Side-chain swaps in a nanobody against a Kribbella substrate-binding protein

An arginine stood at the heart of the site, on a target helix within reach of both CDR2 and CDR3 of the nanobody. The target was a substrate-binding family protein from Kribbella. All structures and binding effects described here came from computation, and none was measured.

Target sequence: MLGYFVETFLMTPTEQDRVRNLLLGFADRAGSQMTAIYMEALDSQPAAIEALIEAARRGDVSAVAITAADSIAAPYRRELDDAGVRLLIARDSP

Starting nanobody: EVQLVESGGGVVQPGGSLRLSCAASGFTFGDYPMYWYRQAAGIERELIASIFRDGSTFYVKSVKGRFTISRDNSENTMYLQMNSLRAEDTGLYYCAKVKPYNPSIIFFRNPDKFYWGQGTLVTVSS

Modelled complex:
């Protein structure tokens, strides 16, 4: 499983850590290993979503965990769907 | 130069306890998440616990409730308290720090994306 989230404006390092912890916990509860977590930074070069799609196309990944349905723009969601990759919305667990 | 030195491994009976330490140098320790991995014979290294910059933690299912990861940023040291040890916990235990490569991406299953210590051996047998 891969993870993906978008860095929001003024997002602190602590808030980034909380999102990564949420994604790790989600994968573990789903019985999957988290292989990588991608953060789309405000100034990413190249864009992290492009690197994620490249990794997904290499065929080792069946799912991507995201924080919200709109985390990934529609053209990229189509590319992931074409690659046979499921998008899963991670829910916080107490 | 980044250096990580694990210690505290040893031989212990099932149900016993050990405390591992990871002494870190060559980077600003408090600015990075830190990780514990283990490697049993014939198996690739597996992530078992993480501790983030804010002190929040993650554990894999096989160790959750038995192991406790902690850090002391003033001493540049990470710890793993291992309780209720089982034979399946036998292996080399490594502390790990992500290389400064692409801060937007963390690769958890790619060994060449981390700095590693030499490992400390934990043997659980009667």
């Amino acid at each position: 499983m891969l993870g993906y989230f978008v860095e929001t404006f003024l997002m602190t390092p602590t808030e980034q850590d909380r999102v990564r912890n949420l994604l790790l916990g989600f994968a573990d509860r789903a019985g999957s290993q988290m292989t990588a977590i991608y953060m789309e930074a405000l100034d990413s070069q190249p864009a992290a979503i492009e690197a994620l799609i490249e990794a997904a196309r290499r065929g080792d990944v069946s799912a991507v965990a995201i924080t919200a349905a709109d985390s990934i723009a529609a053209p990229y969601r189509r590319e992931l769907d074409d690659a046979g990759v499921r998008l899963l919305i991670a829910r916080d667990s107490p | 130069e980044v250096q990580l030195v694990e210690s505290g491994g040893g031989v212990v009976q099932p149900g016993g306890s050990l405390r591992l330490s990871c002494a870190a140098s060559g980077f600003t320790f408090g600015d990075y998440p830190m990780y514990w991995y283990r490697q049993a014979a014939g198996i690739e290294r597996e992530l078992i616990a993480s501790i983030f910059r804010d002190g929040s933690t993650f554990y894999v299912k096989s160790v959750k409730g038995r192991f406790t990861i902690s850090r002391d940023n003033s001493e540049n040291t990470m710890y793993l308290q291992m309780n209720s040890l089982r034979a399946e916990d036998t292996g080399l235990y490594y502390c790990a720090k992500v290389k400064p490569y692409n801060p937007s991406i963390i690769f958890f299953r790619n060994p060449d994306k981390f700095y590693w210590g030499q490992g400390t051996l934990v043997t659980v047998s009667s």

That arginine was the target's Arg20. The binder's CDR2 lay along its helix, from target Pro13 to Asp28, while CDR3 paired backbone to backbone with the target strand running from about Thr35 to Met39. Every swap was made in the binder, and each design was compared with the template, meaning the best design up to that point.

1. Relative to the start, Phe29 to Leu, Asp54 to Lys and Ser104 to Thr made the predicted interaction stronger. Position 29, in CDR1, had no steady target contact either way. In CDR2, Lys54 gave up the aspartate's salt bridge to target Arg18 and its contact with Thr14, and lay against target Pro13, which binder Arg53 released. In CDR3, Thr104 kept the backbone hydrogen bond to target Met39. No single swap could be credited, and all three entered the template.

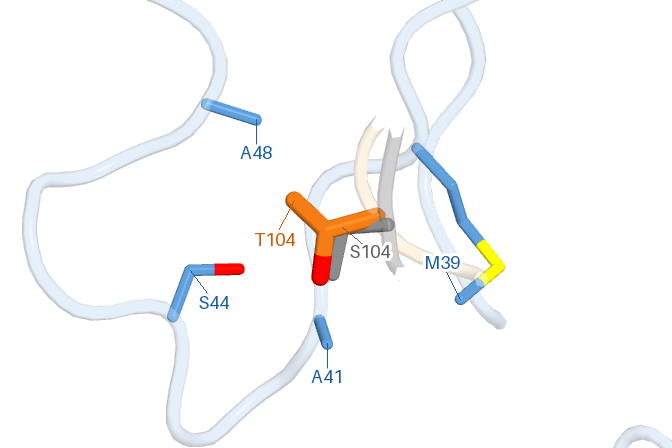
Ser104 to Thr, with the old side chain in gray, the new one in orange, and target Met39, Ala41, Ser44 and Ala48 in blue. In every panel, a dashed line is a polar contact in that particular model; the discussion ignores those that don't recur across predictions.

2. With Lys54 to Gly and Phe108 to Thr, predicted affinity was far lower than the template's. The binder could no longer be placed reliably. In CDR3, Phe108 had reached from target Leu24 on the helix to Met34, Thr35, Ala36 and Ile37 along the strand. Threonine was probably too small and polar for that largely hydrophobic patch, although the glycine may also have loosened CDR2.

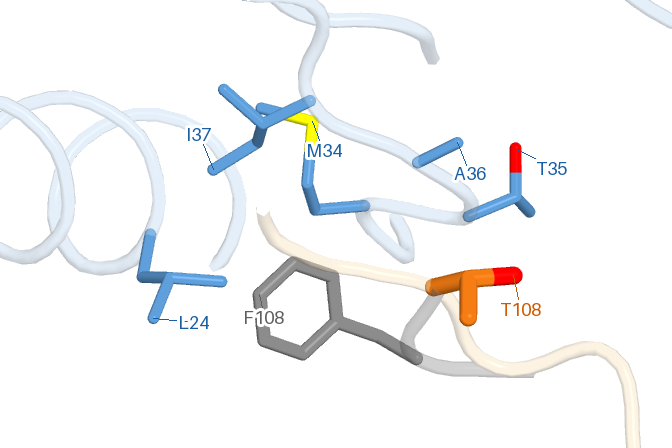
Phe108 to Thr, with target Leu24, Met34, Thr35, Ala36 and Ile37.

3. The upshot of Pro103 to Met, Ile105 to Leu and Arg109 to His, all in CDR3, was that modelled binding deteriorated. Met103 kept the backbone hydrogen bond to target Arg20, and Leu105 still rested on target Tyr38. His109 held on to target Gln33 but exchanged packing against Met34 and Thr35 for a backbone bond to Thr35. The shorter side chain may have covered the strand less well, but its effect was not isolated. The template stood.

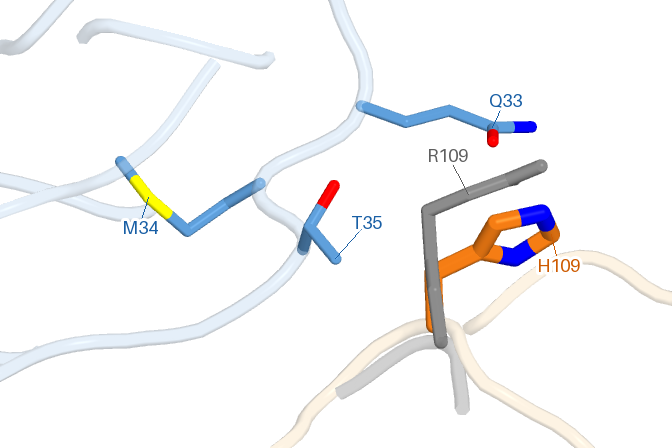
Arg109 to His, with target Gln33, Met34 and Thr35.

4. The calculations indicated that Thr57 to Leu with Phe107 to Val favored complex formation. Position 57, in CDR2, bonded to target Asn21 through its backbone, as leucine could equally do. Phe107 in CDR3 had leaned on target Ala36, whereas valine only grazed Thr35 and Ala36. These contacts did not explain the gain, though they suggested that the ring was dispensable. Both swaps were carried forward.

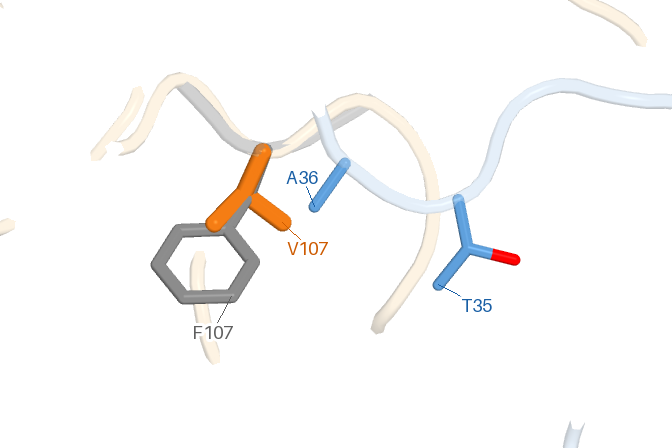
Phe107 to Val, beside target Thr35 and Ala36.

5. Under Ser56 to His and Arg109 to Thr, the interaction was expected to be strongly disfavored. Ser56 in CDR2 had sat against target Asp17, while the bulkier histidine merely brushed Arg18 and Asn21. Thr109 still touched target Thr35 but lost the hydrogen bonds to Gln33 and the Thr35 backbone. A poorer fit on the helix or a shorter reach along the strand could have been responsible, and neither swap was kept.

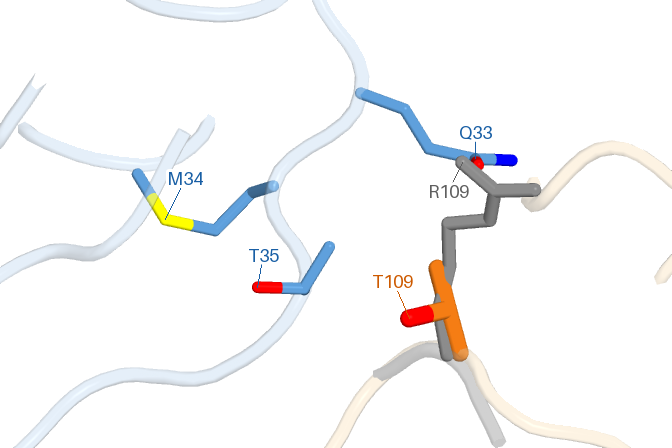
Arg109 to Thr, with target Gln33, Met34 and Thr35.

6. Relative to the template, Lys54 to Asp alone made the predicted interaction stronger. The restored aspartate left target Pro13 and regained the contact with Thr14 and the salt bridge to Arg18. Next door, binder Arg53 recovered target Pro13 and a backbone hydrogen bond to Asp17. An acid plausibly suited target Arg18 better than another positive charge, which suggested that design 1 had gained despite its lysine. Asp54 joined the template.

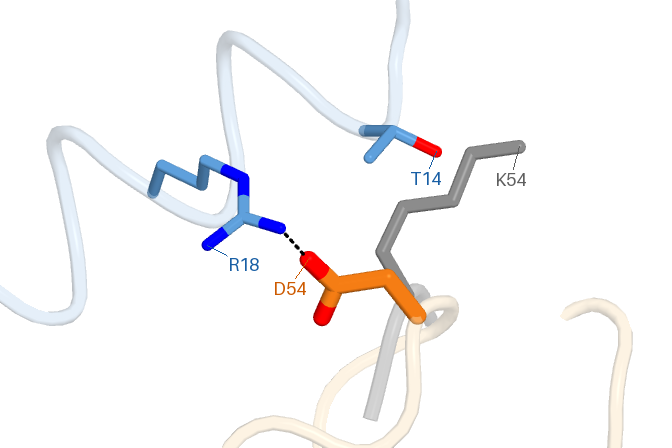
Lys54 to Asp near target Thr14 and Arg18, with the old binder laid onto the new pose.

7. For Arg53 to Ile, Asp54 to Glu and Pro103 to Trp, computed affinity was far lower. No dependable pose emerged, so only the old contacts offered clues. Binder Arg53 and Asp54 had formed complementary salt bridges with target Asp17 and Arg18. Isoleucine removed one charge and glutamate moved the other outward, while tryptophan replaced a proline that may have braced CDR3 near target Arg20. The design was set aside.

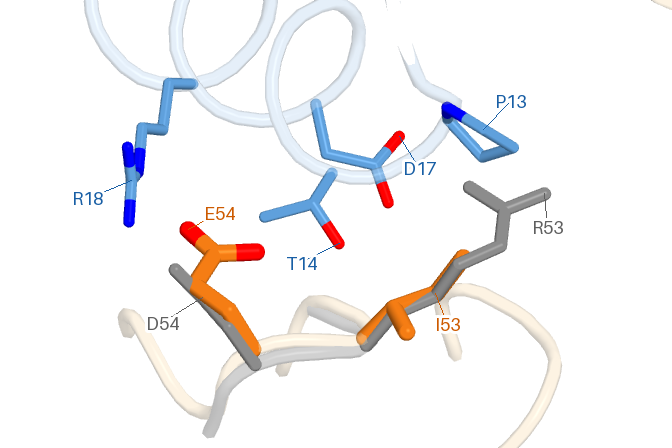
Arg53 to Ile and Asp54 to Glu, with target Pro13, Thr14, Asp17 and Arg18.

8. The result of Phe52 to Asn, Phe58 to Ser and Val107 to Trp was that predicted binding deteriorated sharply. The binder's position became uncertain. In the template, Phe52 had covered target Asp17 and Asn21, and Phe58 had covered target Leu24, Gly25 and Asp28, where the glycine left room for a ring. Small polar replacements probably stripped CDR2 of this broad contact, though a bulky tryptophan by target Ala36 could have contributed. The template was unchanged.

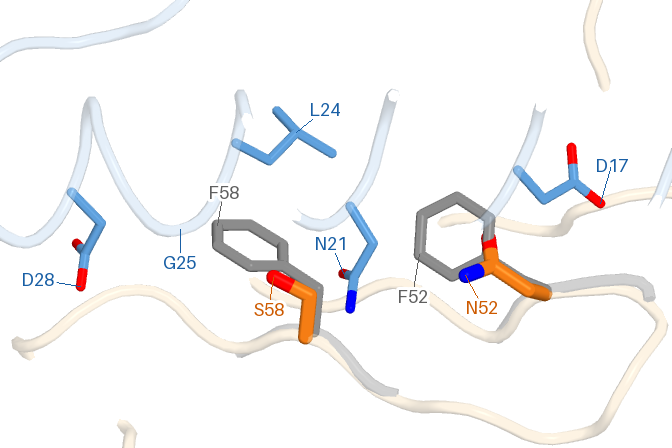
Phe58 to Ser and Phe52 to Asn, with target Asp17, Asn21, Leu24, Gly25 and Asp28.

9. The calculations indicated that Pro103 to Arg with Ile106 to Pro strongly disfavored complex formation. They gave no trustworthy arrangement of the pair. Binder Ile106 had rested against target Arg20 and paired its backbone with Ile37. Proline lacks an amide hydrogen and fits strands poorly, so it may have broken that pairing, and Arg103 may have been repelled by target Arg20. Neither swap was retained.

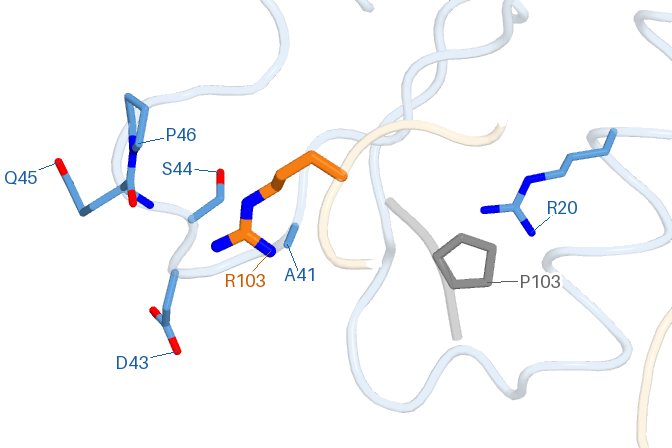
Pro103 to Arg, laid onto the earlier design's pose, with target Arg20, Ala41 and Asp43 through Pro46.

10. Under Arg109 to Lys alone, the interaction was expected to be strongly disfavored. Yet lysine kept the charge and the hydrogen bond to target Gln33, and even added packing against Gln33 and Thr35. The contacts did not account for the loss. Positive charge alone was apparently insufficient here, and arginine stayed.

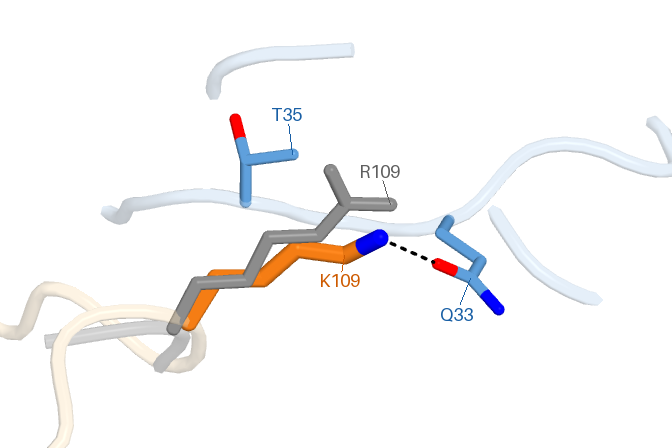
Arg109 to Lys, with target Gln33 and Thr35.

11. Relative to the template, Leu57 to Thr, Val107 to Asp and Lys113 to Ser made the modelled interaction stronger. Thr57 kept the backbone bond to target Asn21, Asp107 lay against target Ala36 as valine had in the template, and position 113 in CDR3 had no lasting target contact. The new contacts arose elsewhere in CDR3, where Tyr101 met target Pro13 and Asn102 hydrogen-bonded to target Gln16. The loop may have settled differently, although no one swap could be credited. This became the template.

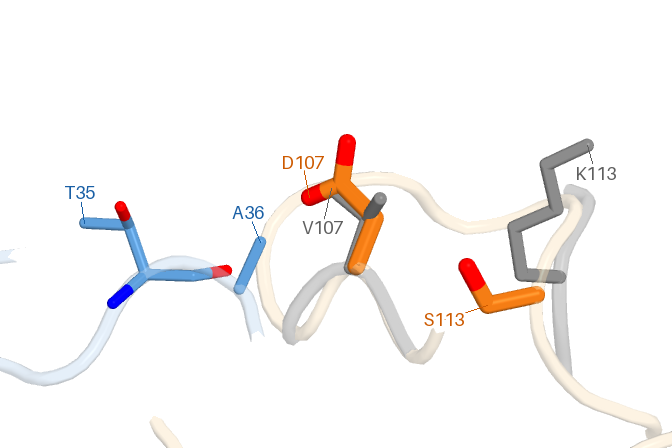
Val107 to Asp and Lys113 to Ser, with target Thr35 and Ala36.

12. With Phe58 to Leu, Ile105 to Leu and Phe108 to Glu, predicted affinity was far lower. The complex could not be modelled with confidence. Glutamate would have brought a charge to the patch around target Leu24 and Ile37, a likely cost and one consistent with design 2. The leucines could also have altered the fit over target Gly25 and Tyr38. All three were dropped.

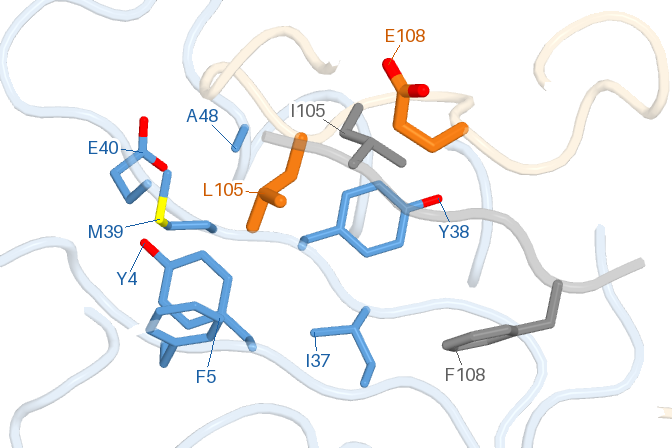
Phe108 to Glu and Ile105 to Leu, laid onto the earlier design's pose, with target residues including Tyr4, Phe5, Ile37, Tyr38 and Met39.

13. The upshot of Pro100 to Thr and Asp112 to Tyr was that predicted binding held about steady. Neither CDR3 position engaged the target consistently before or after, which probably explained the tolerance. Binder Arg53 came near the like-charged target Arg20 without an evident net cost. The template remained in place.

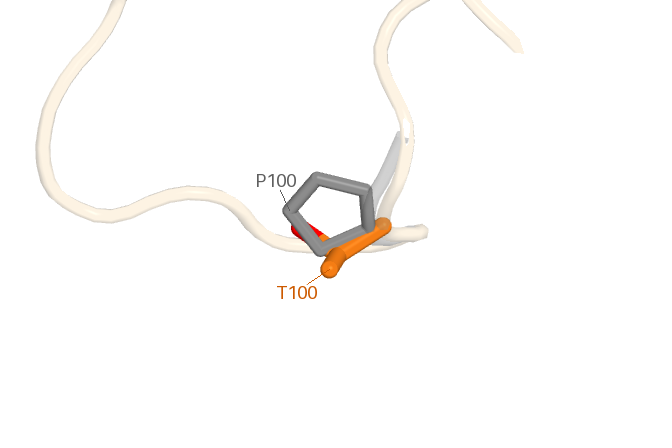
Pro100 to Thr, with no target residue close enough to be drawn.

14. The calculations indicated that Pro33 to Ala was roughly neutral toward complex formation. This CDR1 residue only skimmed target Asp17 in either form, so there was presumably little to gain or lose between two small nonpolar side chains. Proline was retained.

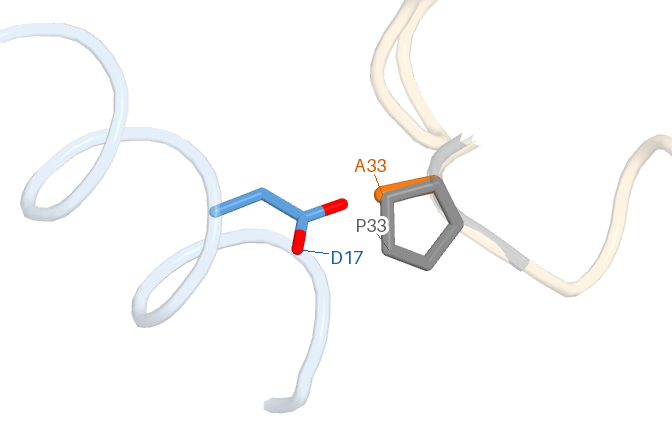
Pro33 to Ala, beside target Asp17.

15. Under Asn102 to Gly, Thr104 to Ser and Ile106 to Glu, the interaction was expected to be strongly disfavored. Backbone pairing with target Met39 and Ile37 survived, and Glu106 formed a salt bridge to target Arg20. However, isoleucine's packing against that arginine disappeared, as did the bond to it from the binder's Pro103 backbone. Gly102 lost target Gln16, and binder Tyr101 left target Pro13. The new charge pair apparently could not repay these losses, and the template stood.

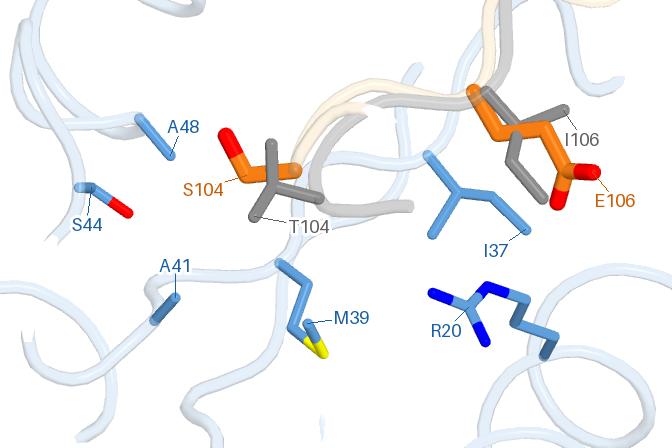
Thr104 to Ser and Ile106 to Glu, with target residues including Arg20, Ile37 and Met39.

16. Relative to the template, Asn102 to Asp, Asp107 to Asn and Ser113 to Tyr made the predicted interaction weaker. Asn107 still met target Ala36, and Tyr113 found no steady partner. Asp102 lost the hydrogen bond to target Gln16, and binder Tyr101 again left target Pro13, though Thr104 gained packing against target Met39. The neutral amide at 102 may have helped seat this stretch of CDR3. None of the swaps was kept.

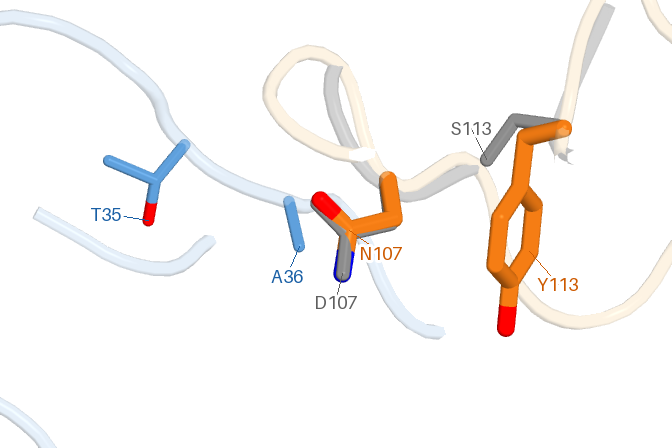
Asp107 to Asn and Ser113 to Tyr, with target Thr35 and Ala36.

17. For Arg53 to Asn, Asn102 to Gln and Arg109 to Ser, computed affinity was far lower. Asn53 lost the salt bridge to target Asp17 and made only glancing contact with Thr14 and Asp17. The longer amide of Gln102 did not hold target Gln16, and Ser109 scarcely reached target Thr35. The binder seemed to have loosened on helix and strand together, and the template was kept.

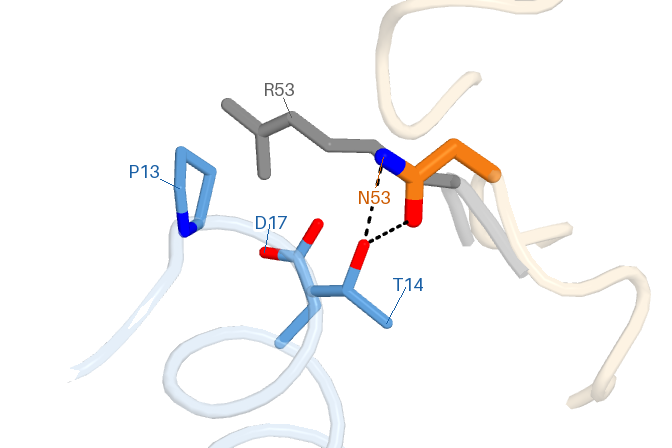
Arg53 to Asn, with target Pro13, Thr14 and Asp17.

The best of the series was design 11, which was predicted to bind far better than the start. Its net swaps were Phe29 to Leu, Ser104 to Thr, Phe107 to Asp and Lys113 to Ser.

Final nanobody: EVQLVESGGGVVQPGGSLRLSCAASGFTLGDYPMYWYRQAAGIERELIASIFRDGSTFYVKSVKGRFTISRDNSENTMYLQMNSLRAEDTGLYYCAKVKPYNPTIIDFRNPDSFYWGQGTLVTVSS

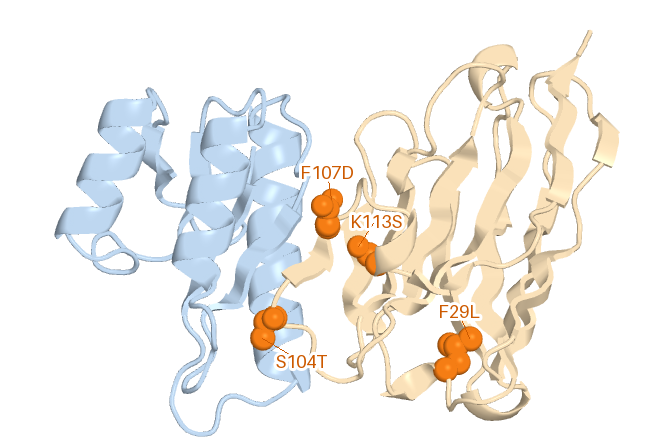
The whole final complex, with the target in pale blue, the binder in pale orange and side chains that differ from the start as orange spheres.

Along the target helix, the predictions favored a binder with matched charges and broad rings: Arg53 and Asp54 opposite target Asp17 and Arg18, Phe52 over target Asp17 and Asn21, and Phe58 over target Leu24 and Gly25. Of these preferences, only aspartate over lysine at 54 was tested alone. Binder Asn102 toward target Gln16 also appeared useful.

Along the target strand, they favored a CDR3 backbone able to pair at 104, 106 and 108, with Ile105 on target Tyr38, a nonpolar Ile106 against target Arg20, and Phe108 between helix and strand. Arginine was preferred at binder 109, even over lysine. Binder positions 33, 57, 100, 107 and 112 seemed more accommodating. The predictions argued against designs that put small or polar residues in place of the phenylalanines at 52, 58 and 108, placed proline or an acid at 106, or gave up Arg53 or Arg109.